The starting design is a 65-residue minibinder set against a putative phosphoesterase from Bacteroidota.

Target sequence: MSSLSIQYCSDLHLEFPENEKFLKDKPIIPKANILILAGDIVPLKVMDKFNWFWDKLSEDFERVYWVPGNHEYYHGNLSKYNGRLSMKIRNNISLVNNFVVTENGVRLIFSTLWSRIKLENKWVIERRLNDFHLIKNGEYTFTSESYNRLHKKSLEFVTGELKKAKQNKVVVCSHHVPTFLNYPEKYKGDSINDAFATELFPLIEEYQPEAWIFGHHHWNHAPFTIGKTQMLTNQLGYVRNNEHEQFNASEFIKI

Starting binder: MIEVKPTKDGLKAIDEPYDLIAYIDAREDSPETIRRMLRYAGFTKEETEELVEAAERIAKILEEQ

The two are predicted to dock like this:
């Protein structure tokens, strides 16, 4: 029995004019009941400038789940979004983080996830990545230590929910990359990789969710598997840099 | 247009209309690292190559000191 169709995409970056134009010219084509947005859609501070997008998604899908990426917090303050997050954007669109829902008997686990920044890479990453220049955490600018605490809490949440879901089909959605398998060869060994991915192969192999959807590194590849788990990504990226050529406006799976 | 300001160890690039900022260490950041960082931040390919070249010039100046 077919139970659930899930469409997915990420890294739409509406705040870039080229990306907004691209999505107006070639909109997301609804092919499933549920749409999952795997982060870096638009900074929360300016999301209300894009009502055309939210209104269209609300009309086209029965349910939309928006997982925040790192760009959602740009020019904002992380302390306002502590813990489990479920915030209504439209009647059928929710911004969700460290949160779980059940749809047609399938458990959907949502977490930005983040990743773990090793001490030896702290200074390069904090200097190079805008996360550490454009995000506040309370009265302070975001640091790799705070970043790592978010990752630790996220990983504890995801692991706990995987353990609980013994009798359900499970789909996990993160923004950050959950494995270095099929990671771009040209980036192997790069000191900034800590800010993109964490190796969770043992976790995925042990619990075997049906699928794991992710984004963040702006590199699309064909689905691959870890055991039975489908590893899925569909990223728009920066249109100004031609990262969009492998993006699919109608990518979906059946669970 | 990118605004480029020298810093002690390299340069700072700003594209204010697109809200882009990048800090490049001319001595420690390889050209490949710089390209990845700038691409991920959202700078164009042309802007990226101009900044890589600027960082290389600064690195030569720092080596001569």
């Amino acid at each position: 029995m077919s139970s659930l169709s899930i469409q997915y995409c990420s890294d739409l970056h509406l705040e870039f004019p080229e990306n907004e134009k691209f999505l107006k010219d070639k909109p997301i084509i609804p092919k499933a009941n549920i749409l999952i947005l795997a982060g870096d859609i638009v900074p929360l501070k300016v999301m209300d400038k894009f009502n055309w997008f939210w209104d269209k998604l609300s009309e086209d899908f029965e349910r939309v789940y928006w997982v925040p990426g790192n760009h959602e917090y740009y020019h904002g303050n992380l302390s306002k979004y502590n813990g489990r997050l479920s915030m209504k954007i439209r009647n059928n669109i929710s911004l969700v983080n460290n949160f779980v829902v059940t749809e047609n008997g399938v458990r959907l686990i949502f977490s930005t996830l983040w990743s773990r920044i090793k001490l030896e890479n702290k200074w390069v990453i904090e200097r190079r990545l805008n996360d550490f220049h454009l995000i506040k955490n309370g009265e302070y600018t975001f640091t790799s230590e705070s970043y790592n605490r978010l990752h630790k809490k996220s990983l504890e949440f995801v692991t706990g929910e995987l353990k609980k879901a013994k009798q359900n089909k499970v789909v996990v959605c993160s923004h950050h990359v959950p494995t270095f398998l099929n990671y771009p060869e040209k980036y192997k060994g790069d000191s900034i990789n800590d800010a993109f991915a964490t190796e969770l192969f043992p976790l995925i192999e042990e619990y075997q969710p049906e699928a794991w959807i992710f984004g963040h590194h702006h590199w699309n590849h064909a689905p691959f598997t870890i055991g039975k788990t489908q590893m899925l990504t569909n990223q728009l990226g920066y249109v100004r840099n031609n990262e969009h050529e492998q993006f699919n406006a109608s990518e979906f799976i059946k669970i | 247009m990118i605004e480029v300001k020298p810093t002690k160890d390299g340069l700072k690039a700003i594209d204010e209309p697109y809200d882009l900022i990048a800090y490049i260490d001319a001595r420690e950041d390889s050209p490949e690292t710089i390209r990845r960082m700038l691409r991920y931040a959202g700078f164009t390919k042309e802007e990226t190559e101009e900044l890589v070249e600027a960082a290389e010039r600064i690195a030569k100046i720092l080596e001569e000191q």

All structures here are predictions, and each effect on binding comes from a computed score of the interface rather than a measurement.

The binder's third strand lies along target F16, H75, N130 and H133. From its first helix, R36 reaches target D190, while Y40 rests against target L129, F196 and H216. The following loop and the start of the second helix make backbone hydrogen bonds to target R240 and N241. Each trial mutates the parent, meaning the best design so far.

## Trial 1: position 41

Mutating A to Y at position 41 makes the design less likely to bind, by the model. In the first helix, A41 only grazes target F16, N130 and Y238, and the tyrosine variant cannot be placed reliably on the target. There may be too little room for a ring. The parent keeps alanine.

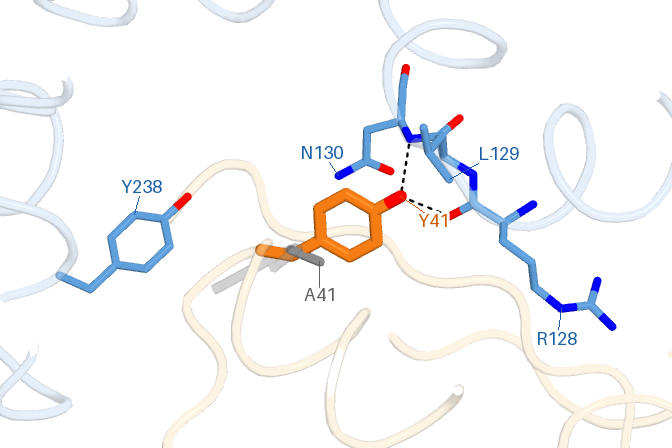
A to Y at position 41, with the old side chain gray, the new one orange, and target R128, L129, N130 and Y238 blue. The close-ups each come from a single predicted structure, whose polar contacts are dashed; a bond that most other predictions lack is treated as absent in the text.

## Trial 2: positions 39 and 40

R to E at position 39 and Y to S at position 40 leave the score about level. Binder E39 gains a hydrogen bond to target Y187 but sits near the like charge of target E243. S40 keeps the backbone bond to target Y238 while losing the tyrosine's packing and its hydrogen bonds to target N70 and H216. Gains and losses may cancel, or the tyrosine may contribute little. Neither mutation is kept.

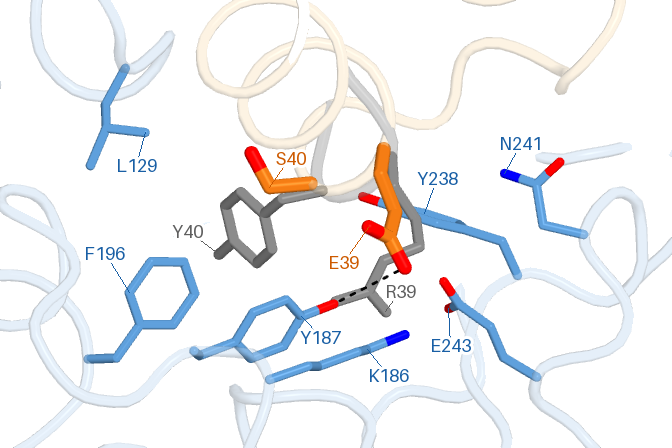
R to E at position 39 and Y to S at position 40, near target Y187, F196, Y238 and E243.

## Trial 3: positions 18 and 40

With Y to Q at position 18 and Y to E at position 40, the design is superior by the score. Loop residue 18 trades packing against target P17 and R240 for a hydrogen bond to R240. E40 loses the bonds to target N70 and H216, but retains the backbone bond to Y238 and, unlike serine, still leans on F196. A ring thus seems dispensable here, though neither mutation can be credited alone. Both enter the parent.

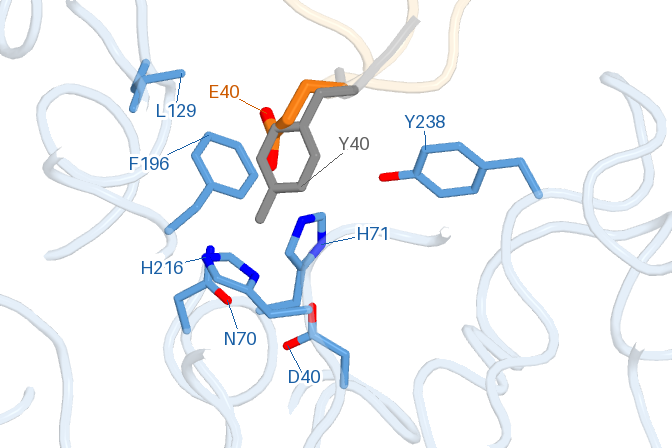
Y to E at position 40, among target N70, F196, H216 and Y238.

## Trial 4: positions 41 and 44

A to F at position 41, with T to D at position 44, is far inferior by the score. Both original residues touch the target lightly, with loop residue T44 beside target R240 and N241. The variant has no dependable placement and is dropped. This second setback with a ring at 41 suggests crowding, although the aspartate may contribute.

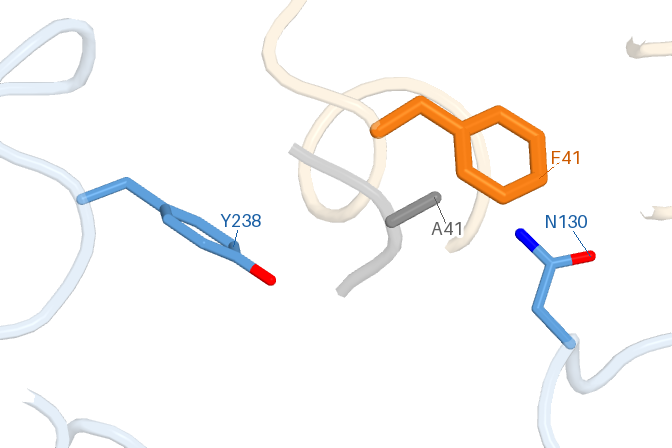
A to F at position 41, overlaid on the parent's pose beside target N130 and Y238.

## Trial 5: positions 33 and 40

Changing T to W at position 33 and E to M at position 40 makes binding much less likely, by the model. In the parent's first helix, T33 rests against target R128 and E40 against target F196. Tryptophan may be too bulky, or methionine a poor substitute for the acid, but the predicted complex is too uncertain to tell. The parent stands.

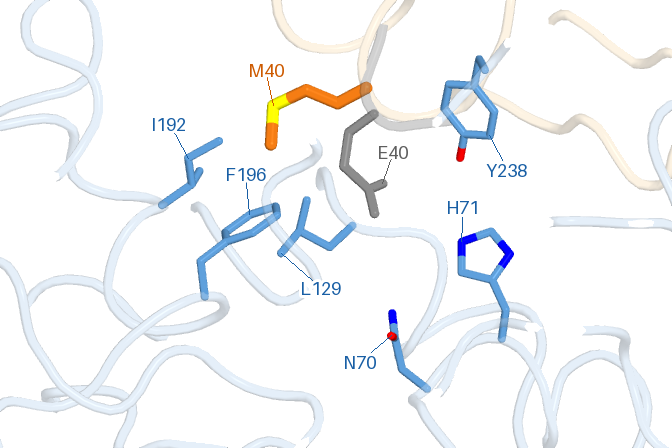
E to M at position 40, near target N70, L129, F196 and Y238.

## Trial 6: positions 42 and 44

G to T at position 42 and T to K at position 44 give a far inferior score. Binder G42 bonds through its backbone to target R240, whereas the variant finds no clear fit. Glycine may permit a turn that branched threonine resists, and lysine could be repelled by that arginine. Both mutations are discarded.

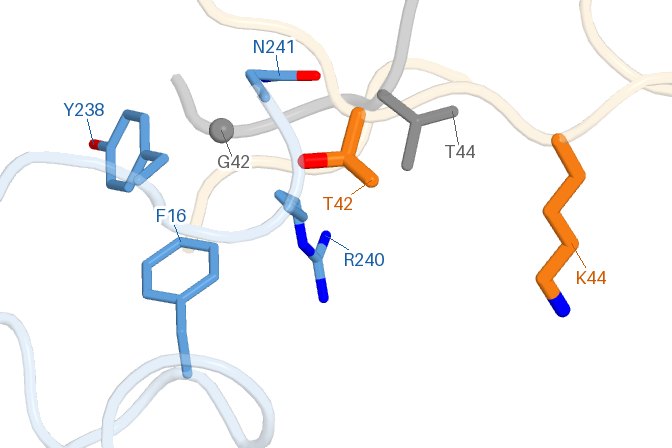
G to T at position 42 and T to K at position 44, overlaid on the parent's pose near target R240 and N241.

## Trial 7: positions 29 and 36

After D to S at position 29 and R to M at position 36, the model finds the design much less likely to bind. Binder D29 forms salt bridges with target R127 and R128. Binder R36 pairs with target D190, hydrogen-bonds to Y183 and N193, and lies against Y187 and I192. Neutral replacements cannot preserve those charge pairs, which may explain why no convincing complex emerges. The parent is unchanged.

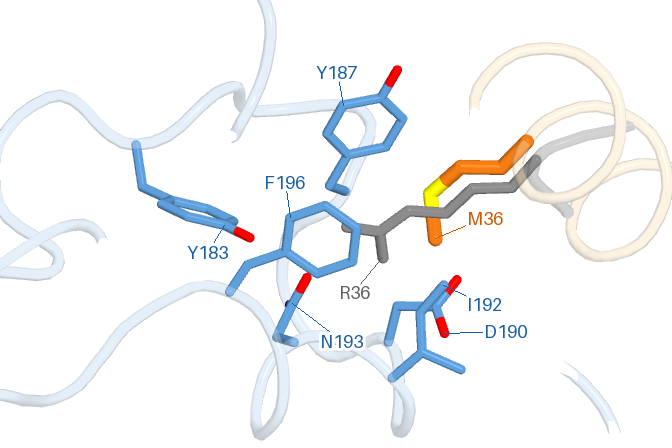
R to M at position 36, facing target Y183, Y187, D190 and N193.

## Trial 8: positions 29 and 39

Pairing D to M at position 29 with R to P at position 39 proves far inferior by the score. In this parent, R39 hydrogen-bonds to target Y187 and forms a salt bridge with target E243. The variant's contacts are uncertain, but it removes the charges of both D29 and R39, and proline probably distorts the first helix. Neither mutation is retained.

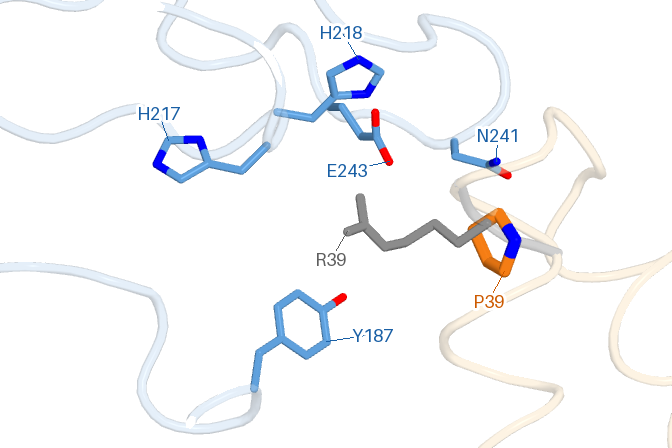
R to P at position 39, overlaid on the parent's pose near target Y187 and E243.

## Trial 9: positions 37 and 43

A design with M to R at position 37 and F to A at position 43 is much less likely to bind, by the model. Binder M37 lies against target R128, and F43 makes a backbone bond to target N241. With no trustworthy structure for the variant, possible causes are repulsion between arginines and a loop deprived of its supporting ring. The parent stays.

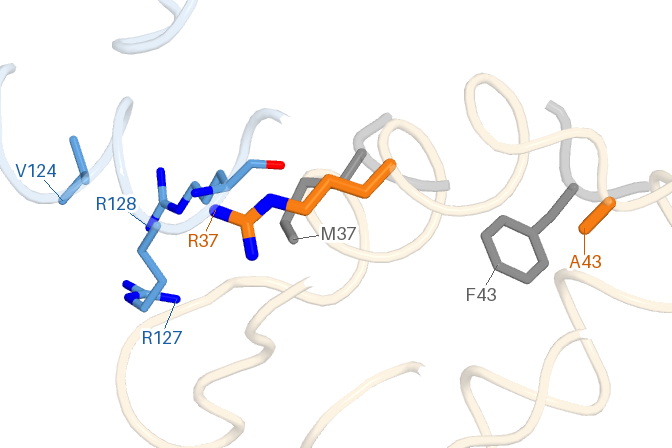
M to R at position 37 and F to A at position 43, overlaid on the parent's pose with target V124, R127 and R128.

## Trial 10: position 45

Mutating K to P at position 45 makes the design more likely to bind, by the model. The lysine's backbone bond to target N241 gives way to proline packing against that residue. Elsewhere, binder Y23 gains a backbone bond to target R127, although binder R39 comes near the like charge of target K186. Proline often suits the start of a helix and may steady the second helix here. P45 joins the parent.

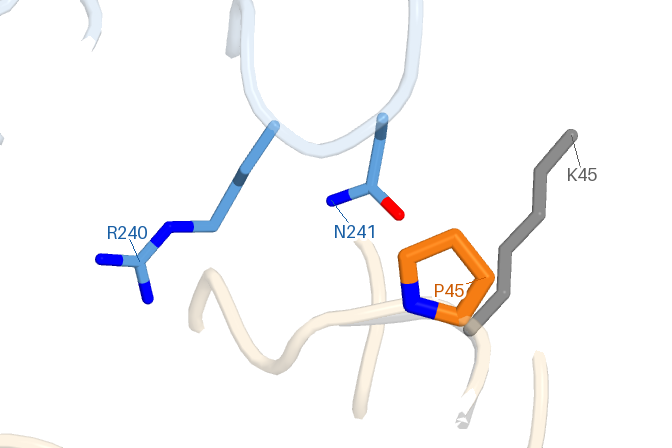
K to P at position 45, beside target R240 and N241.

## Trial 11: positions 29 and 45

D to W at position 29, with P to N at position 45, is far inferior by the score. The variant cannot be positioned with confidence. Tryptophan has no charge to pair with target R127 and R128, and asparagine lacks the proline's rigidity beside target N241, so either could be responsible. Both are dropped.

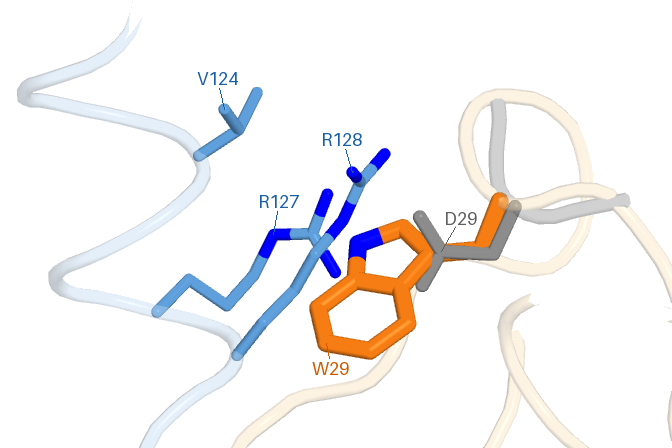
D to W at position 29, overlaid on the parent's pose near target R127 and R128.

## Trial 12: positions 23 and 36

Y to G at position 23 and R to P at position 36 make binding much less likely, by the model. Besides its backbone bond, binder Y23 contacts target H133, while R36 holds the polar network around target D190. No reliable complex is predicted. Glycine could loosen the strand and proline bend the helix, on top of removing those side chains. The parent is retained.

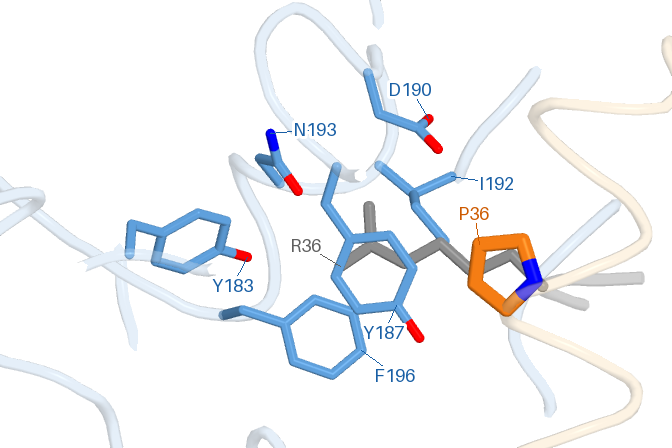
R to P at position 36, overlaid on the parent's pose near target Y183, D190 and N193.

## Trial 13: positions 33 and 61

Combining T to Q at position 33 with I to L at position 61 yields a superior score. Q33 keeps the packing against target R128 and adds a hydrogen bond to it, plausibly through the amide's longer reach. Position 61, in the second helix, has no persistent target contact before or after. The contacts point to glutamine, but its effect is not isolated. Both mutations are carried forward.

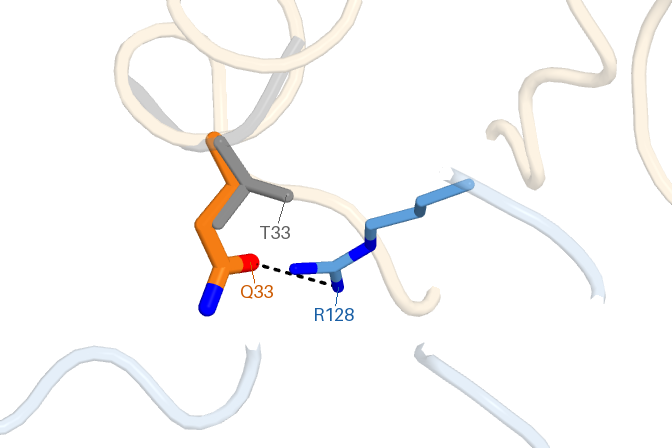
T to Q at position 33, beside target R128.

## Trial 14: positions 19 and 21

With D to L at position 19 and I to A at position 21, the design is much less likely to bind, by the model. In the parent's third strand, D19 hydrogen-bonds to target H75 and the I21 backbone to target N130. The variant's placement is unresolved. Leucine lacks a polar group, and alanine may support the strand less well. Neither is kept.

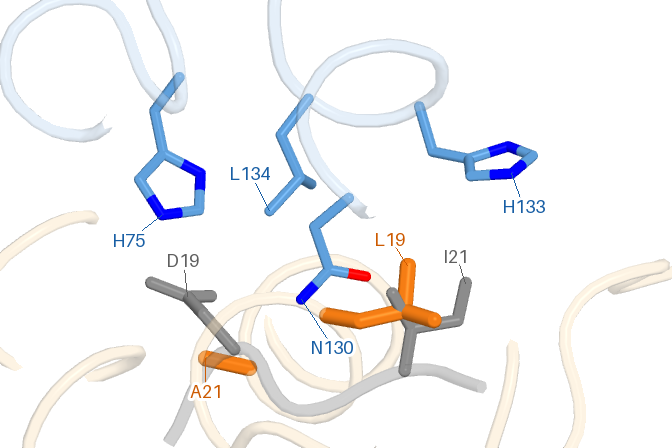
D to L at position 19 and I to A at position 21, near target H75, N130, H133 and L134.

## Trial 15: positions 28 and 33

E to F at position 28 and Q to F at position 33 are together far inferior by the score. F28 loses the glutamate's salt bridge to target R127 and finds no lasting contact. F33 lies against target R128 and I192 but gives up its hydrogen bond. Binder Q18 also loses its bond to target R240, and binder Y23 and D29 their bond and salt bridge to target R127. Added packing apparently cannot repay these polar losses, and the parent stands.

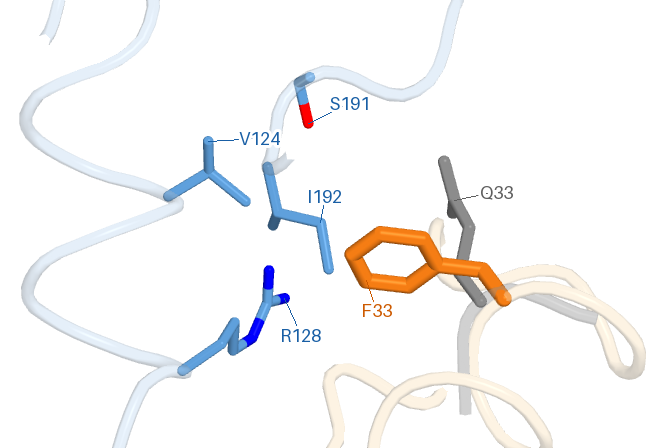
Q to F at position 33, near target R128 and I192.

## Trial 16: positions 24 and 44

Mutating I to E at position 24 and T to Y at position 44 leaves the design much less likely to bind, by the model. Strand residue I24 only brushes target R127, and T44 now rests against target R240. These modest contacts do not explain so large a drop, and the variant's own are uncertain. It is set aside.

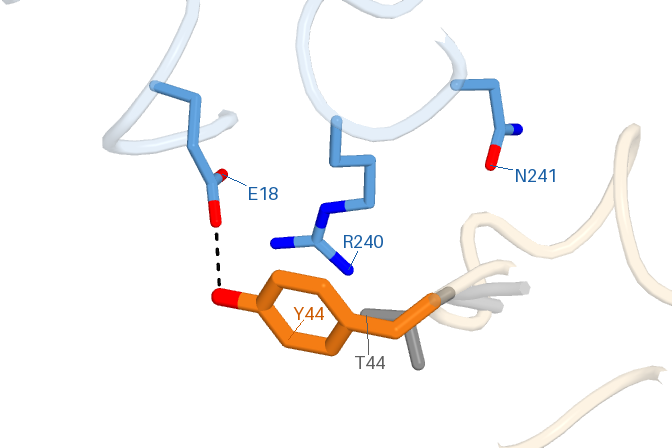
T to Y at position 44, near target E18, R240 and N241.

## Trial 17: positions 36 and 39

R to L at position 36, with R to Y at position 39, gives a far inferior score. The parent's arginines pair with target D190 and E243, and both contact target Y187. The variant settles into no credible arrangement, suggesting that hydrophobic bulk cannot replace this pair of charges. The parent keeps both arginines.

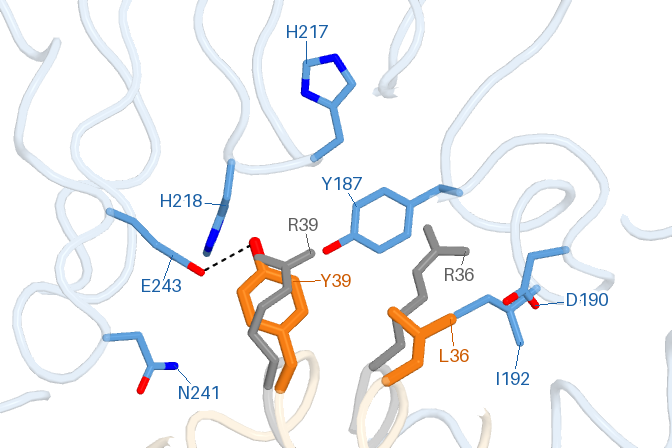
R to L at position 36 and R to Y at position 39, near target Y187, D190 and E243.

## What the predictions favor

The best design comes from trial 13 and is far more likely to bind than the start, by the model. Its new residues are Q18, Q33, E40, P45 and L61.

Final binder: MIEVKPTKDGLKAIDEPQDLIAYIDAREDSPEQIRRMLREAGFTPEETEELVEAAERIAKLLEEQ

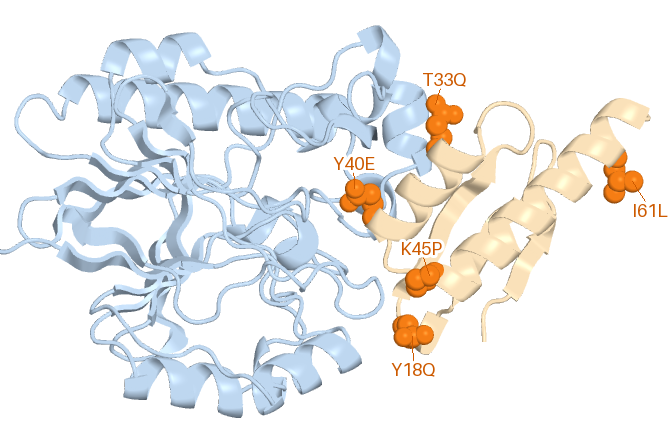
The final complex, with the target pale blue, the binder pale orange and the mutated side chains as orange spheres.

The predictions favor a binder that complements the target's charged patches. Acidic E28 and D29 and the amide of Q33 meet the basic patch of target R127 and R128, with binder M37 packed alongside. Arginines at 36 and 39 meet target D190 and E243. Glutamine at 18 and aspartate at 19 supply hydrogen bonds to target R240 and H75, and glutamate at 40 suffices for contact with target F196.

Backbone shape also appears important, since binder positions 21, 23, 40, 42 and 43 all make backbone hydrogen bonds with the target. The favored design keeps small residues at 41 and 42, threonine at 44 and proline at 45. The score argues against an aromatic ring at 41. More tentatively, because those mutations came in pairs, it also argues against proline within the first helix, trimming the strand's side chains at 21 and 23, and exchanging salt bridges for hydrophobic bulk.